The target is a bacterial MoaD/ThiS family protein.

Target sequence: MNVKIKLFQDYKQYHDTPEYELELPAGTTAGEIVRQLGIKGPELAYLILILKGKRVYEEYVLQDGDELVFAAPIGGG

Starting antibody Fv, with heavy (H:) and light (L:) chains each numbered sequentially: VH: EVQLVQSGAEVKKPGSSVKVSCKASGYISIVDTIHWVRQAPGQGLEWIGYIDLDNGYTKYAQKFQGRVTLTSDKSTSTAYMELSSLRSEDTAVYYCARFSFGIFGMDVWGQGTTVTVSS VL: DIQMTQSPSSLSASVGDRVTITCRASEHNYGYVSWYQQKPGKVPKLLIYNTNNLAEGVPSRFSGSGSGTDFTLTISSLQPEDVATYYCQHSYYGLLTFGQGTRLEIK

A model of the two together, with the target as the first chain:
């Protein structure tokens, strides 16, 4: 299955491009992507995973065509 | 402008269950969660778990796993905490609180619900 | 998994004193600490969020500091209305842990 990853704010530091696609085995969870990217420290503490304008959690099983957004709700002012 | 109003005091026997409600008025962000915290007489605050009112996602403190169930009714903006197999040490005030992920803290608290477990 | 240990468990101080309460996390995981005030018979109130930011309406005599495993709440000049129990709270990736509390009294 194919999933698009969108990295906002400080999450851009975890990949060469801020948006990219992954081909993943069926049953892959959002949490497995968090671990694959190696997100640590403050960025992990504030991480919000968003899909179709709704918050999802690490146990969410990804579906083909999903766009998973990595963001923090604490914005720069 | 956000308020949390909890259901009234409960007196329960050991082995029974209690269900406490927490009705939110005002705006709750899609990233904010409703947390449950209890305080036994003369004791400190103890975190129980949280629920996301929008999607029903829950997380529980390990101590309460298996005895607590958090649910919600999105249409009424109400969260519920059910604690089963009650013991005398479950006698406490039970609070709900809005956790604001933007400030990383519980900035709005319900008034508390006293649950007394006695034979 | 994180435990938060507050020191001291209780203290008495005079009006005008500088008061310091510490909280230590059992391990460093980049979580954030909040501080809560609970006056007798009242619900808890958020004082400090994200380690060192004052919550809305909190007097400037309150401040927070710390990093890693060691965190501090300071009252620069104790007032009579500051009689309360103070709790630190660690937050990391949806898991929360309160310290055991520090009871503050006026001499």
């Amino acid at each position: 299955m194919n999933v698009k990853i969108k990295l906002f704010q400080d999450y851009k530091q975890y990949h060469d491009t801020p948006e990219y696609e992954l081909e993943l085995p069926a049953g892959t969870t959002a949490g497995e992507i968090v671990r694959q990217l190696g997100i640590k420290g403050p960025e992990l503490a504030y991480l919000i995973l968003i899909l179709k304008g709704k918050r999802v959690y690490e146990e969410y099983v990804l579906q083909d065509g999903d766009e998973l957004v990595f963001a923090a709700p604490i914005g720069g002012g | 402008e956000v308020q949390l109003v909890q259901s009234g005091a409960e007196v329960k026997k050991p082995g029974s269950s209690v269900k406490v409600s927490c009705k939110a008025s005002g705006y709750i962000s899609i990233v904010d969660t409703i947390h449950w915290v209890r305080q036994a007489p003369g004791q400190g605050l103890e975190w129980i778990g949280y629920i996301d009112l929008d999607n029903g996602y829950t997380k529980y403190a390990q101590k309460f796993q298996g005895r607590v169930t958090l649910t919600s009714d999105k249409s009424t903006s109400t969260a519920y905490m059910e604690l089963s197999s009650l013991r005398s040490e479950d006698t406490a005030v039970y609070y709900c609180a809005r956790f604001s992920f933007g400030i990383f803290g519980m900035d709005v608290w319900g008034q508390g619900t006293t649950v007394t477990v006695s034979s | 998994d994180i435990q938060m240990t507050q020191s001291p468990s209780s203290l008495s101080a005079s009006v005008g004193d500088r008061v310091t309460i510490t909280c230590r996390a059992s391990e460093h995981n980049y979580g954030y600490v909040s501080w809560y005030q609970q006056k007798p018979g009242k619900v808890p109130k958020l004082l400090i969020y994200n380690t060192n930011n004052l919550a809305e309406g909190v007097p400037s005599r309150f401040s927070g500091s710390g990093s890693g495993t060691d965190f501090t709440l300071t009252i620069s000049s104790l007032q009579p209305e500051d009689v309360a129990t103070y709790y630190c709270q660690h937050s990391y990736y949806g898991l929360l842990t309160f310290g055991q509390g520090t009871r503050l009294e006026i001499k």

Every structure and binding outcome here is a prediction from a modeled complex, not a measurement.

Candidate 1 makes the mutation H:F104R in CDR-H3. The starting design has no reliable placement on the target, so H:Phe104 has no known partners. What does trading its ring for a positive charge do?

Result: The candidate underperforms the start in silico. It also lacks a reliable placement, so contacts offer no explanation.

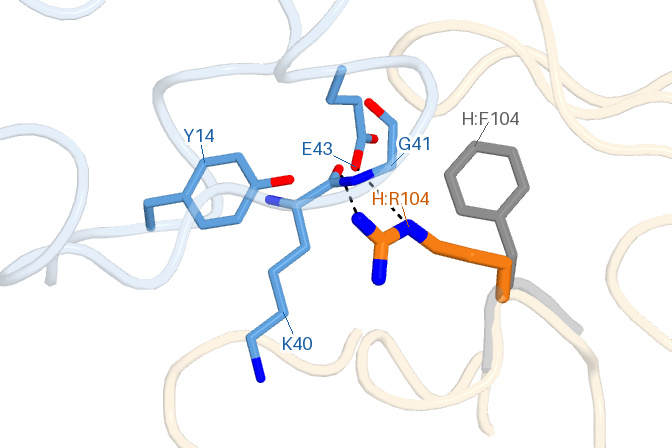
H:F104R near target Tyr14, Lys40, Gly41 and Glu43, with the old binder overlaid on the new pose (old side chain gray, new orange, target residues blue). Here and below, any dashes link polar atoms that lie close in one sampled model; the text follows the consensus of the predictions, so the two can differ.

Candidate 2 adds a hydroxyl in CDR-H3 with H:F101Y, again with no contacts to go on. How does it compare with the start?

Result: Predicted binding is about the same, and the docking remains uncertain.

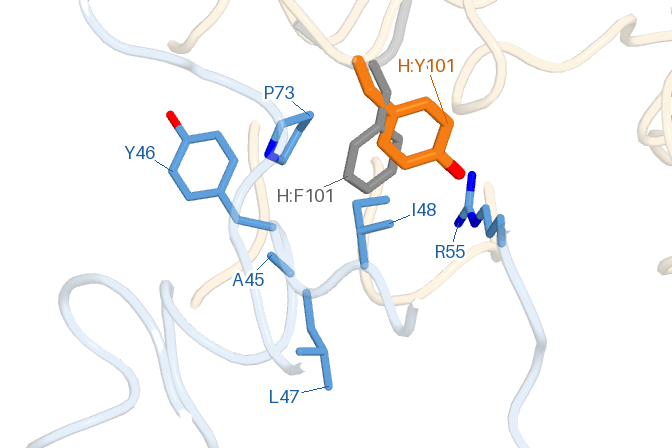
H:F101Y with target Tyr46, Ile48, Arg55 and Pro73.

Candidate 3 carries H:Y50N, replacing a CDR-H2 ring of unknown contacts with a small amide. What follows?

Result: It is a poorer predicted binder, with no dependable pose to show why. The start remains the running best.

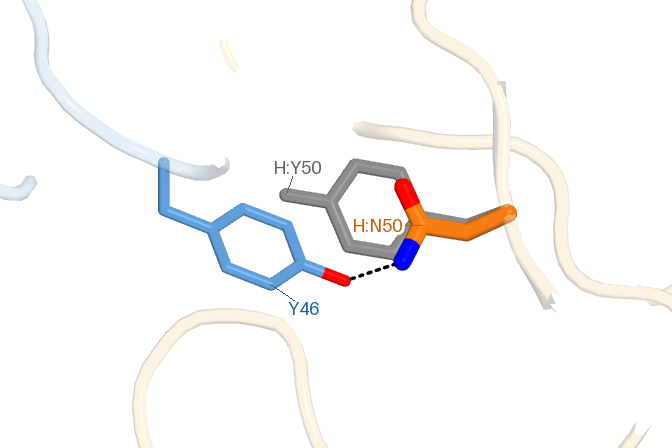
H:Y50N near target Tyr46, with the old binder overlaid on the new pose.

Candidate 4 combines L:Y32F in CDR-L1 with L:Y93W and L:L96H in CDR-L3, all at positions without established partners. How does the trio fare?

Result: It outperforms the start in silico and becomes the running best. A credible interface appears: L:Phe32 rests against target Pro42, Ala45 and Tyr46, while L:Trp93 lies on target Leu44 and Leu47 and both touches and hydrogen-bonds to Glu58. L:His96 makes no lasting contact. The rings plausibly suit this largely nonpolar patch, but no single mutation can take the credit.

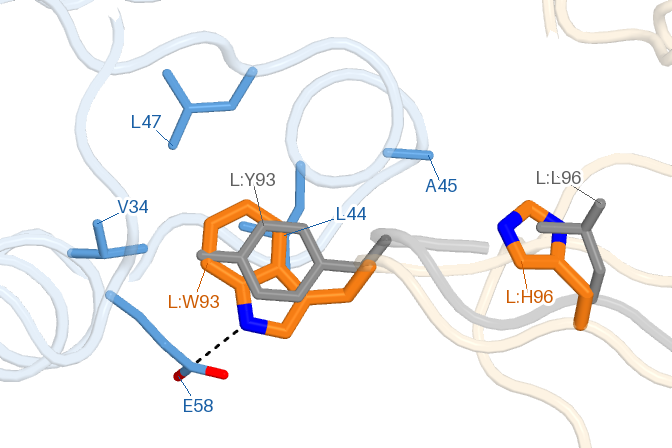
L:Y93W and L:L96H with target Val34, Leu44, Ala45, Leu47 and Glu58.

Candidate 5 tries H:F104R on this new background, where H:Phe104 sits against target Ala45 and Tyr46. How does arginine do here?

Result: Predicted binding is poorer than for the running best, and the pose becomes unreliable. A charged group is probably a bad match for this nonpolar surface.

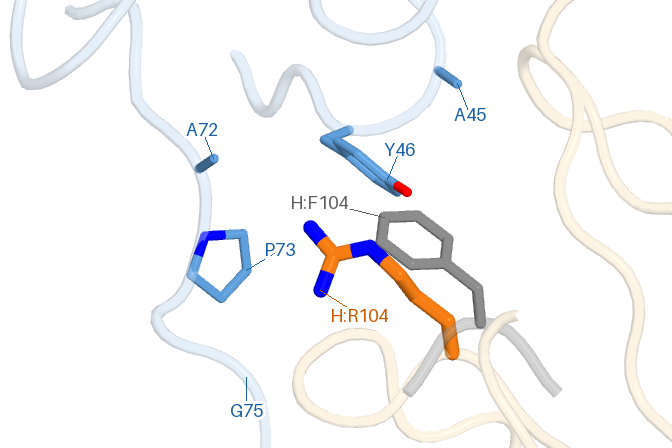
H:F104R with target Ala45, Tyr46 and Pro73.

Candidate 6 removes a hydroxyl with H:Y50F. H:Tyr50 only grazes target Tyr57. Does the hydroxyl matter?

Result: The candidate is level with the running best in silico and is not kept. H:Phe50 settles against target Tyr57, but the closer contact brings no clear gain.

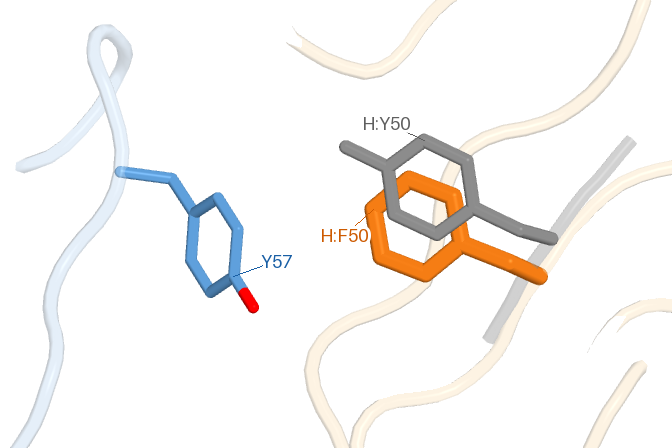
H:Y50F with target Tyr57.

Candidate 7 carries H:D52G, H:Y57F, H:G102P and L:N53R. H:Asp52 touches and hydrogen-bonds to target Tyr57, while H:Tyr57 lies against target Tyr57 and Glu59, hydrogen-bonding to the latter. H:Gly102 brushes target Gly75, and L:Asn53 has no stable partner. What is the combined effect?

Result: It is a far poorer predicted binder, with no trustworthy pose. Removing the hydrogen-bonding groups in CDR-H2 may contribute, as may a rigid proline in CDR-H3, but the effects cannot be separated.

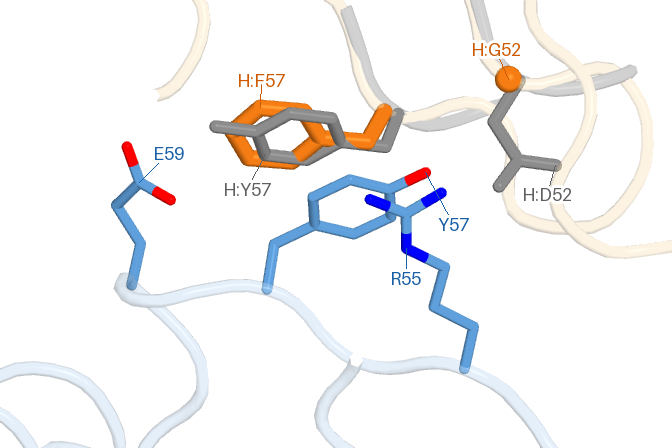
H:Y57F and H:D52G near target Arg55, Tyr57 and Glu59, with the variant overlaid on the earlier pose.

Candidate 8 introduces H:Y50E where the tyrosine skims target Tyr57. How does an acid compare?

Result: It underperforms in silico and loses its defined placement. Asparagine also did worse here, whereas phenylalanine held level, suggesting that the position prefers a ring.

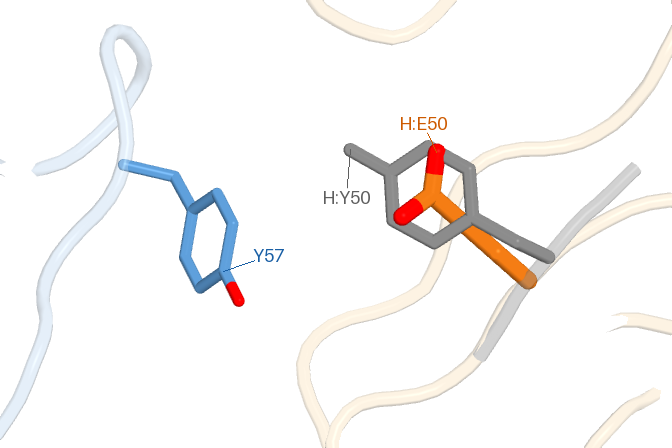
H:Y50E with target Tyr57.

Candidate 9 makes L:Y30W in CDR-L1, where L:Tyr30 covers target Gly41 and Pro42. What does a larger ring do?

Result: This is a better predicted binder and the new running best. L:Trp30 keeps the same partners. Its broader indole may cover the exposed glycine backbone and proline ring more fully.

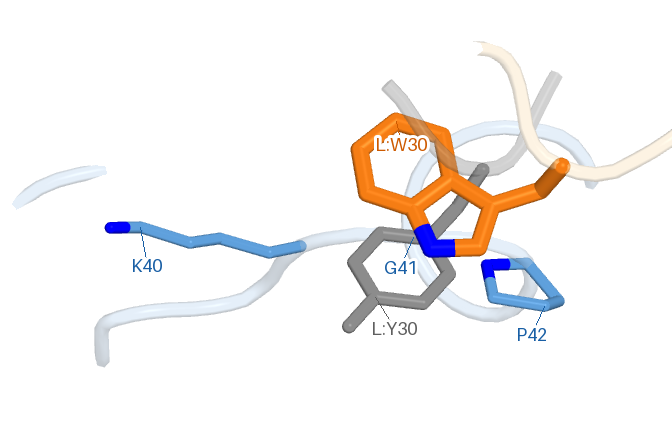
L:Y30W with target Lys40, Gly41 and Pro42.

Candidate 10 joins H:N55Q, L:F32V and L:W93R. H:Asn55 hydrogen-bonds to the backbone of target Arg55. L:Phe32 contacts target Pro42, Ala45 and Tyr46, and L:Trp93 engages target Leu44, Leu47 and Glu58. Where does this leave the design?

Result: It underperforms the running best in silico, and the pose shifts. L:Arg93 forms a salt bridge with target Glu58 and keeps Leu44 but loses Leu47. L:Val32 retains only target Tyr46, and H:Gln55 merely brushes target Lys54 and Arg55. Elsewhere, H:Phe101 moves from target Tyr46 to Arg55, and L:Tyr92 loses its hydrogen bond to target Gly41. The new salt bridge apparently cannot offset these combined losses.

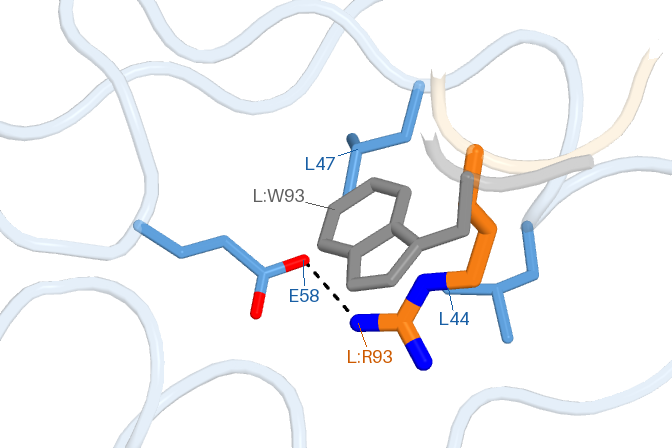
L:W93R with target Leu44, Leu47 and Glu58.

Candidate 11 carries H:Y57F alone. H:Tyr57 rests on target Tyr57 and Glu59, hydrogen-bonding to the glutamate. What happens without the hydroxyl?

Result: The candidate is a far poorer predicted binder. H:Phe57 keeps the packing but not the hydrogen bond, while H:Tyr50 closes on target Tyr57 and H:Lys59 gains a salt bridge to target Glu59. The lost bond may matter in this background, though the contacts hardly explain so large a drop.

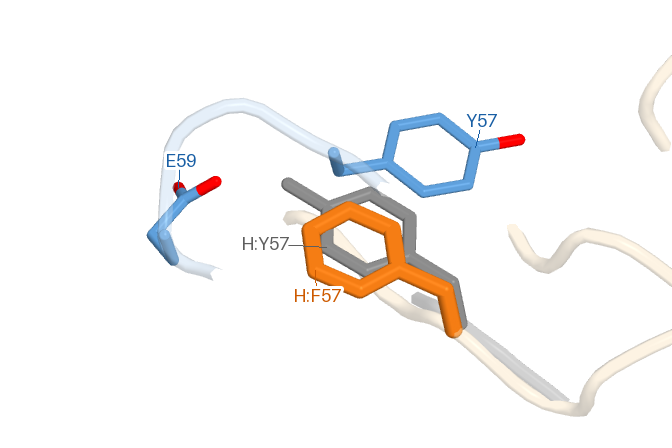
H:Y57F with target Tyr57 and Glu59.

Candidate 12 groups H:Y57H, H:F101E and L:F32Y. H:Tyr57 engages target Tyr57 and Glu59, H:Phe101 lies across target Tyr46, Ile48 and Pro73, and L:Phe32 meets target Pro42, Ala45 and Tyr46. How do more polar replacements fare?

Result: Together they underperform in silico. H:His57 still touches target Tyr57 and hydrogen-bonds to Glu59. H:Glu101 gains a salt bridge to target Arg55 but gives up Tyr46, L:Tyr32 loses target Pro42, and the bond from L:Tyr92 to target Gly41 disappears. H:Asp54 also pairs with target Lys54, and H:Tyr50 meets target Tyr57. Again, added charge pairs seem not to repay the lost contacts.

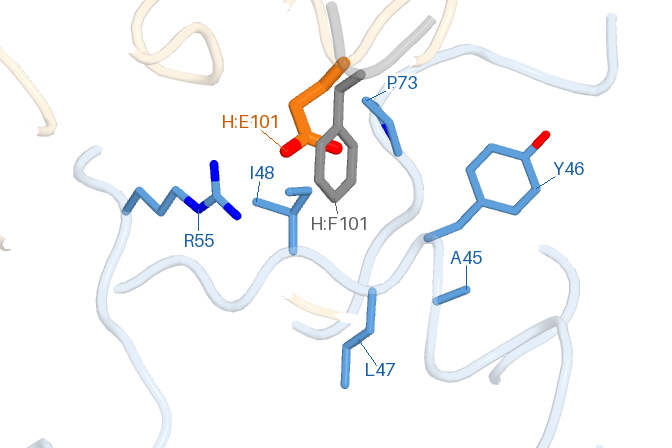
H:F101E with target Tyr46, Ile48, Arg55 and Pro73.

Candidate 13 makes H:D54S, H:N55S, H:Y57I and L:W93F. H:Asp54 grazes target Lys54, and H:Asn55 bonds to the target Arg55 backbone. H:Tyr57 contacts target Tyr57 and Glu59, and L:Trp93 contacts target Leu44, Leu47 and Glu58. What do smaller side chains do?

Result: Predicted binding is far poorer, and no dependable pose remains. Neither isoleucine nor phenylalanine can reproduce the side-chain hydrogen bonds to the target's glutamates, which is one possible cause among several.

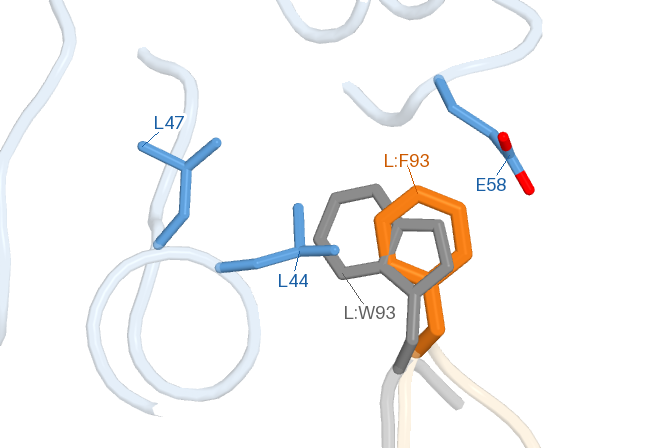
L:W93F with target Leu44, Leu47 and Glu58.

Candidate 14 returns to H:Y50F, now with L:Trp30 present. H:Tyr50 still makes only glancing contact with target Tyr57. What is the outcome on this background?

Result: It outperforms the running best in silico and replaces it. H:Phe50 packs against target Tyr57, perhaps fitting more snugly without the hydroxyl. The same contact formed in candidate 6 without benefit, so it does not fully explain the gain.

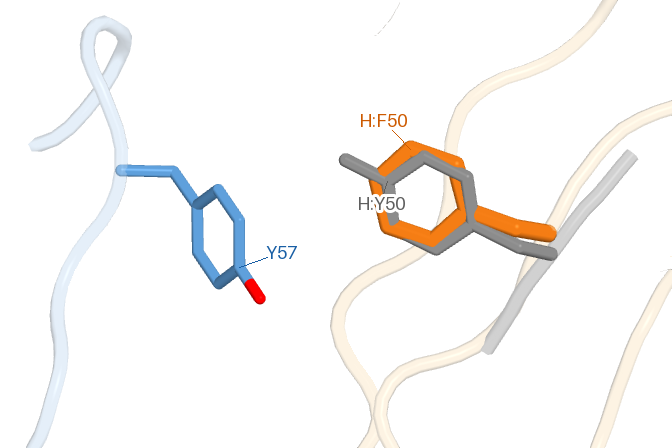
H:Y50F with target Tyr57.

Candidate 15 combines H:Y57F, H:T58P, H:S100K and L:N29T. Of the old residues, only H:Tyr57 steadily touches the target, packing on Tyr57 and Glu59 and hydrogen-bonding to the latter. How does this set perform?

Result: It is a far better predicted binder, and all four mutations are carried forward. H:Phe57 keeps the packing, and the other new residues make no persistent contact. H:Lys59 gains a salt bridge to target Glu59, while L:Asn50 loses a hydrogen bond to target Tyr46. That salt bridge also appeared in candidate 11, where H:Y57F did badly, so the contacts leave the gain unexplained. H:Phe50 or altered loop shapes may change what this position needs.

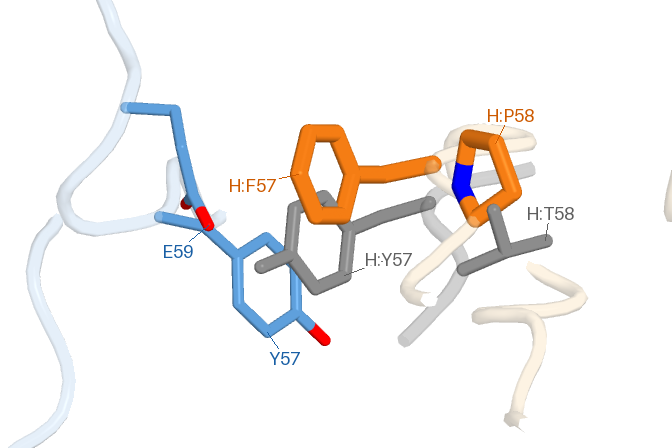
H:Y57F and H:T58P with target Tyr57 and Glu59.

Candidate 16 makes L:Y92S in CDR-L3. L:Tyr92 lies against target Gly41, Leu44 and Ala45 and hydrogen-bonds to the Gly41 backbone. What happens with a hydroxyl but no ring?

Result: It underperforms by a wide margin in silico. L:Ser92 has no stable contact, and L:Trp93 loses its hydrogen bond to target Glu58. Serine is probably too short to reach the target or brace its neighbor.

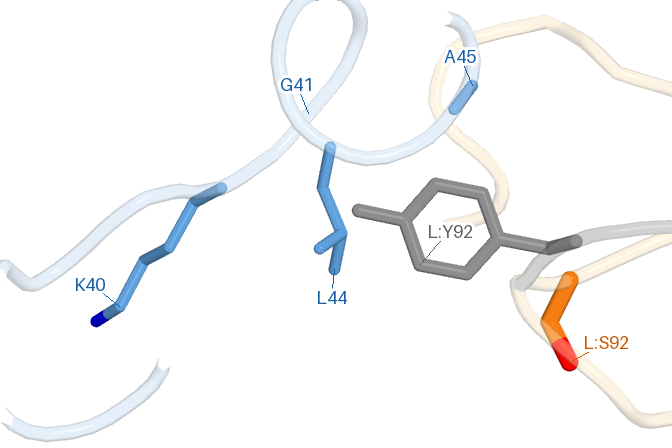
L:Y92S with target Lys40, Gly41, Leu44 and Ala45.

The best design overall is candidate 15, a far better predicted binder than the start, with a confidently modeled interface: VH: EVQLVQSGAEVKKPGSSVKVSCKASGYISIVDTIHWVRQAPGQGLEWIGFIDLDNGFPKYAQKFQGRVTLTSDKSTSTAYMELSSLRSEDTAVYYCARFKFGIFGMDVWGQGTTVTVSS VL: DIQMTQSPSSLSASVGDRVTITCRASEHTWGFVSWYQQKPGKVPKLLIYNTNNLAEGVPSRFSGSGSGTDFTLTISSLQPEDVATYYCQHSYWGLHTFGQGTRLEIK

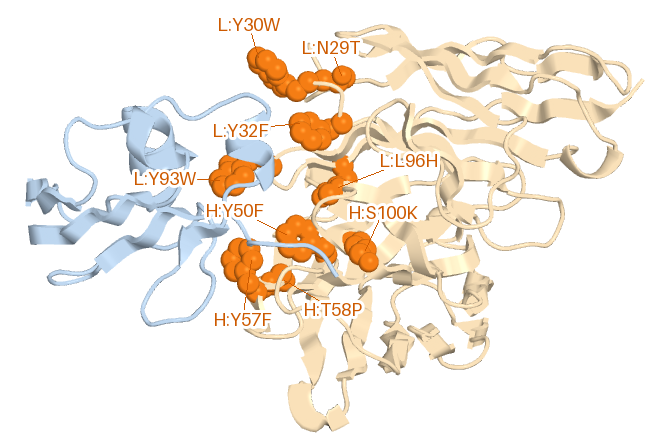
The final complex, with the target pale blue, the binder pale orange and side chains that differ from the start as orange spheres.

The predictions favor aromatic coverage of the target from Gly41 to Ile48, together with Pro73. L:Trp30, L:Phe32, H:Phe101 and H:Phe104 supply nonpolar faces, helped by H:Val31. L:Tyr92 and L:Trp93 suit positions where a large ring can also donate a hydrogen bond, to target Gly41 and Glu58 respectively.

At the more polar edge, the models favor rings at H:50 and H:57 against target Tyr57, with H:Asp52 hydrogen-bonding to it. H:Asn55 bonds to the target Arg55 backbone, and H:Lys59 pairs with target Glu58 and Glu59. Phenylalanine at H:57 is favored only alongside the accompanying mutations.

The predictions argue against shrinking L:Tyr92, putting a charge at H:104, or placing small polar or acidic residues at H:50. Combinations that trade aromatic packing for salt bridges also fare poorly.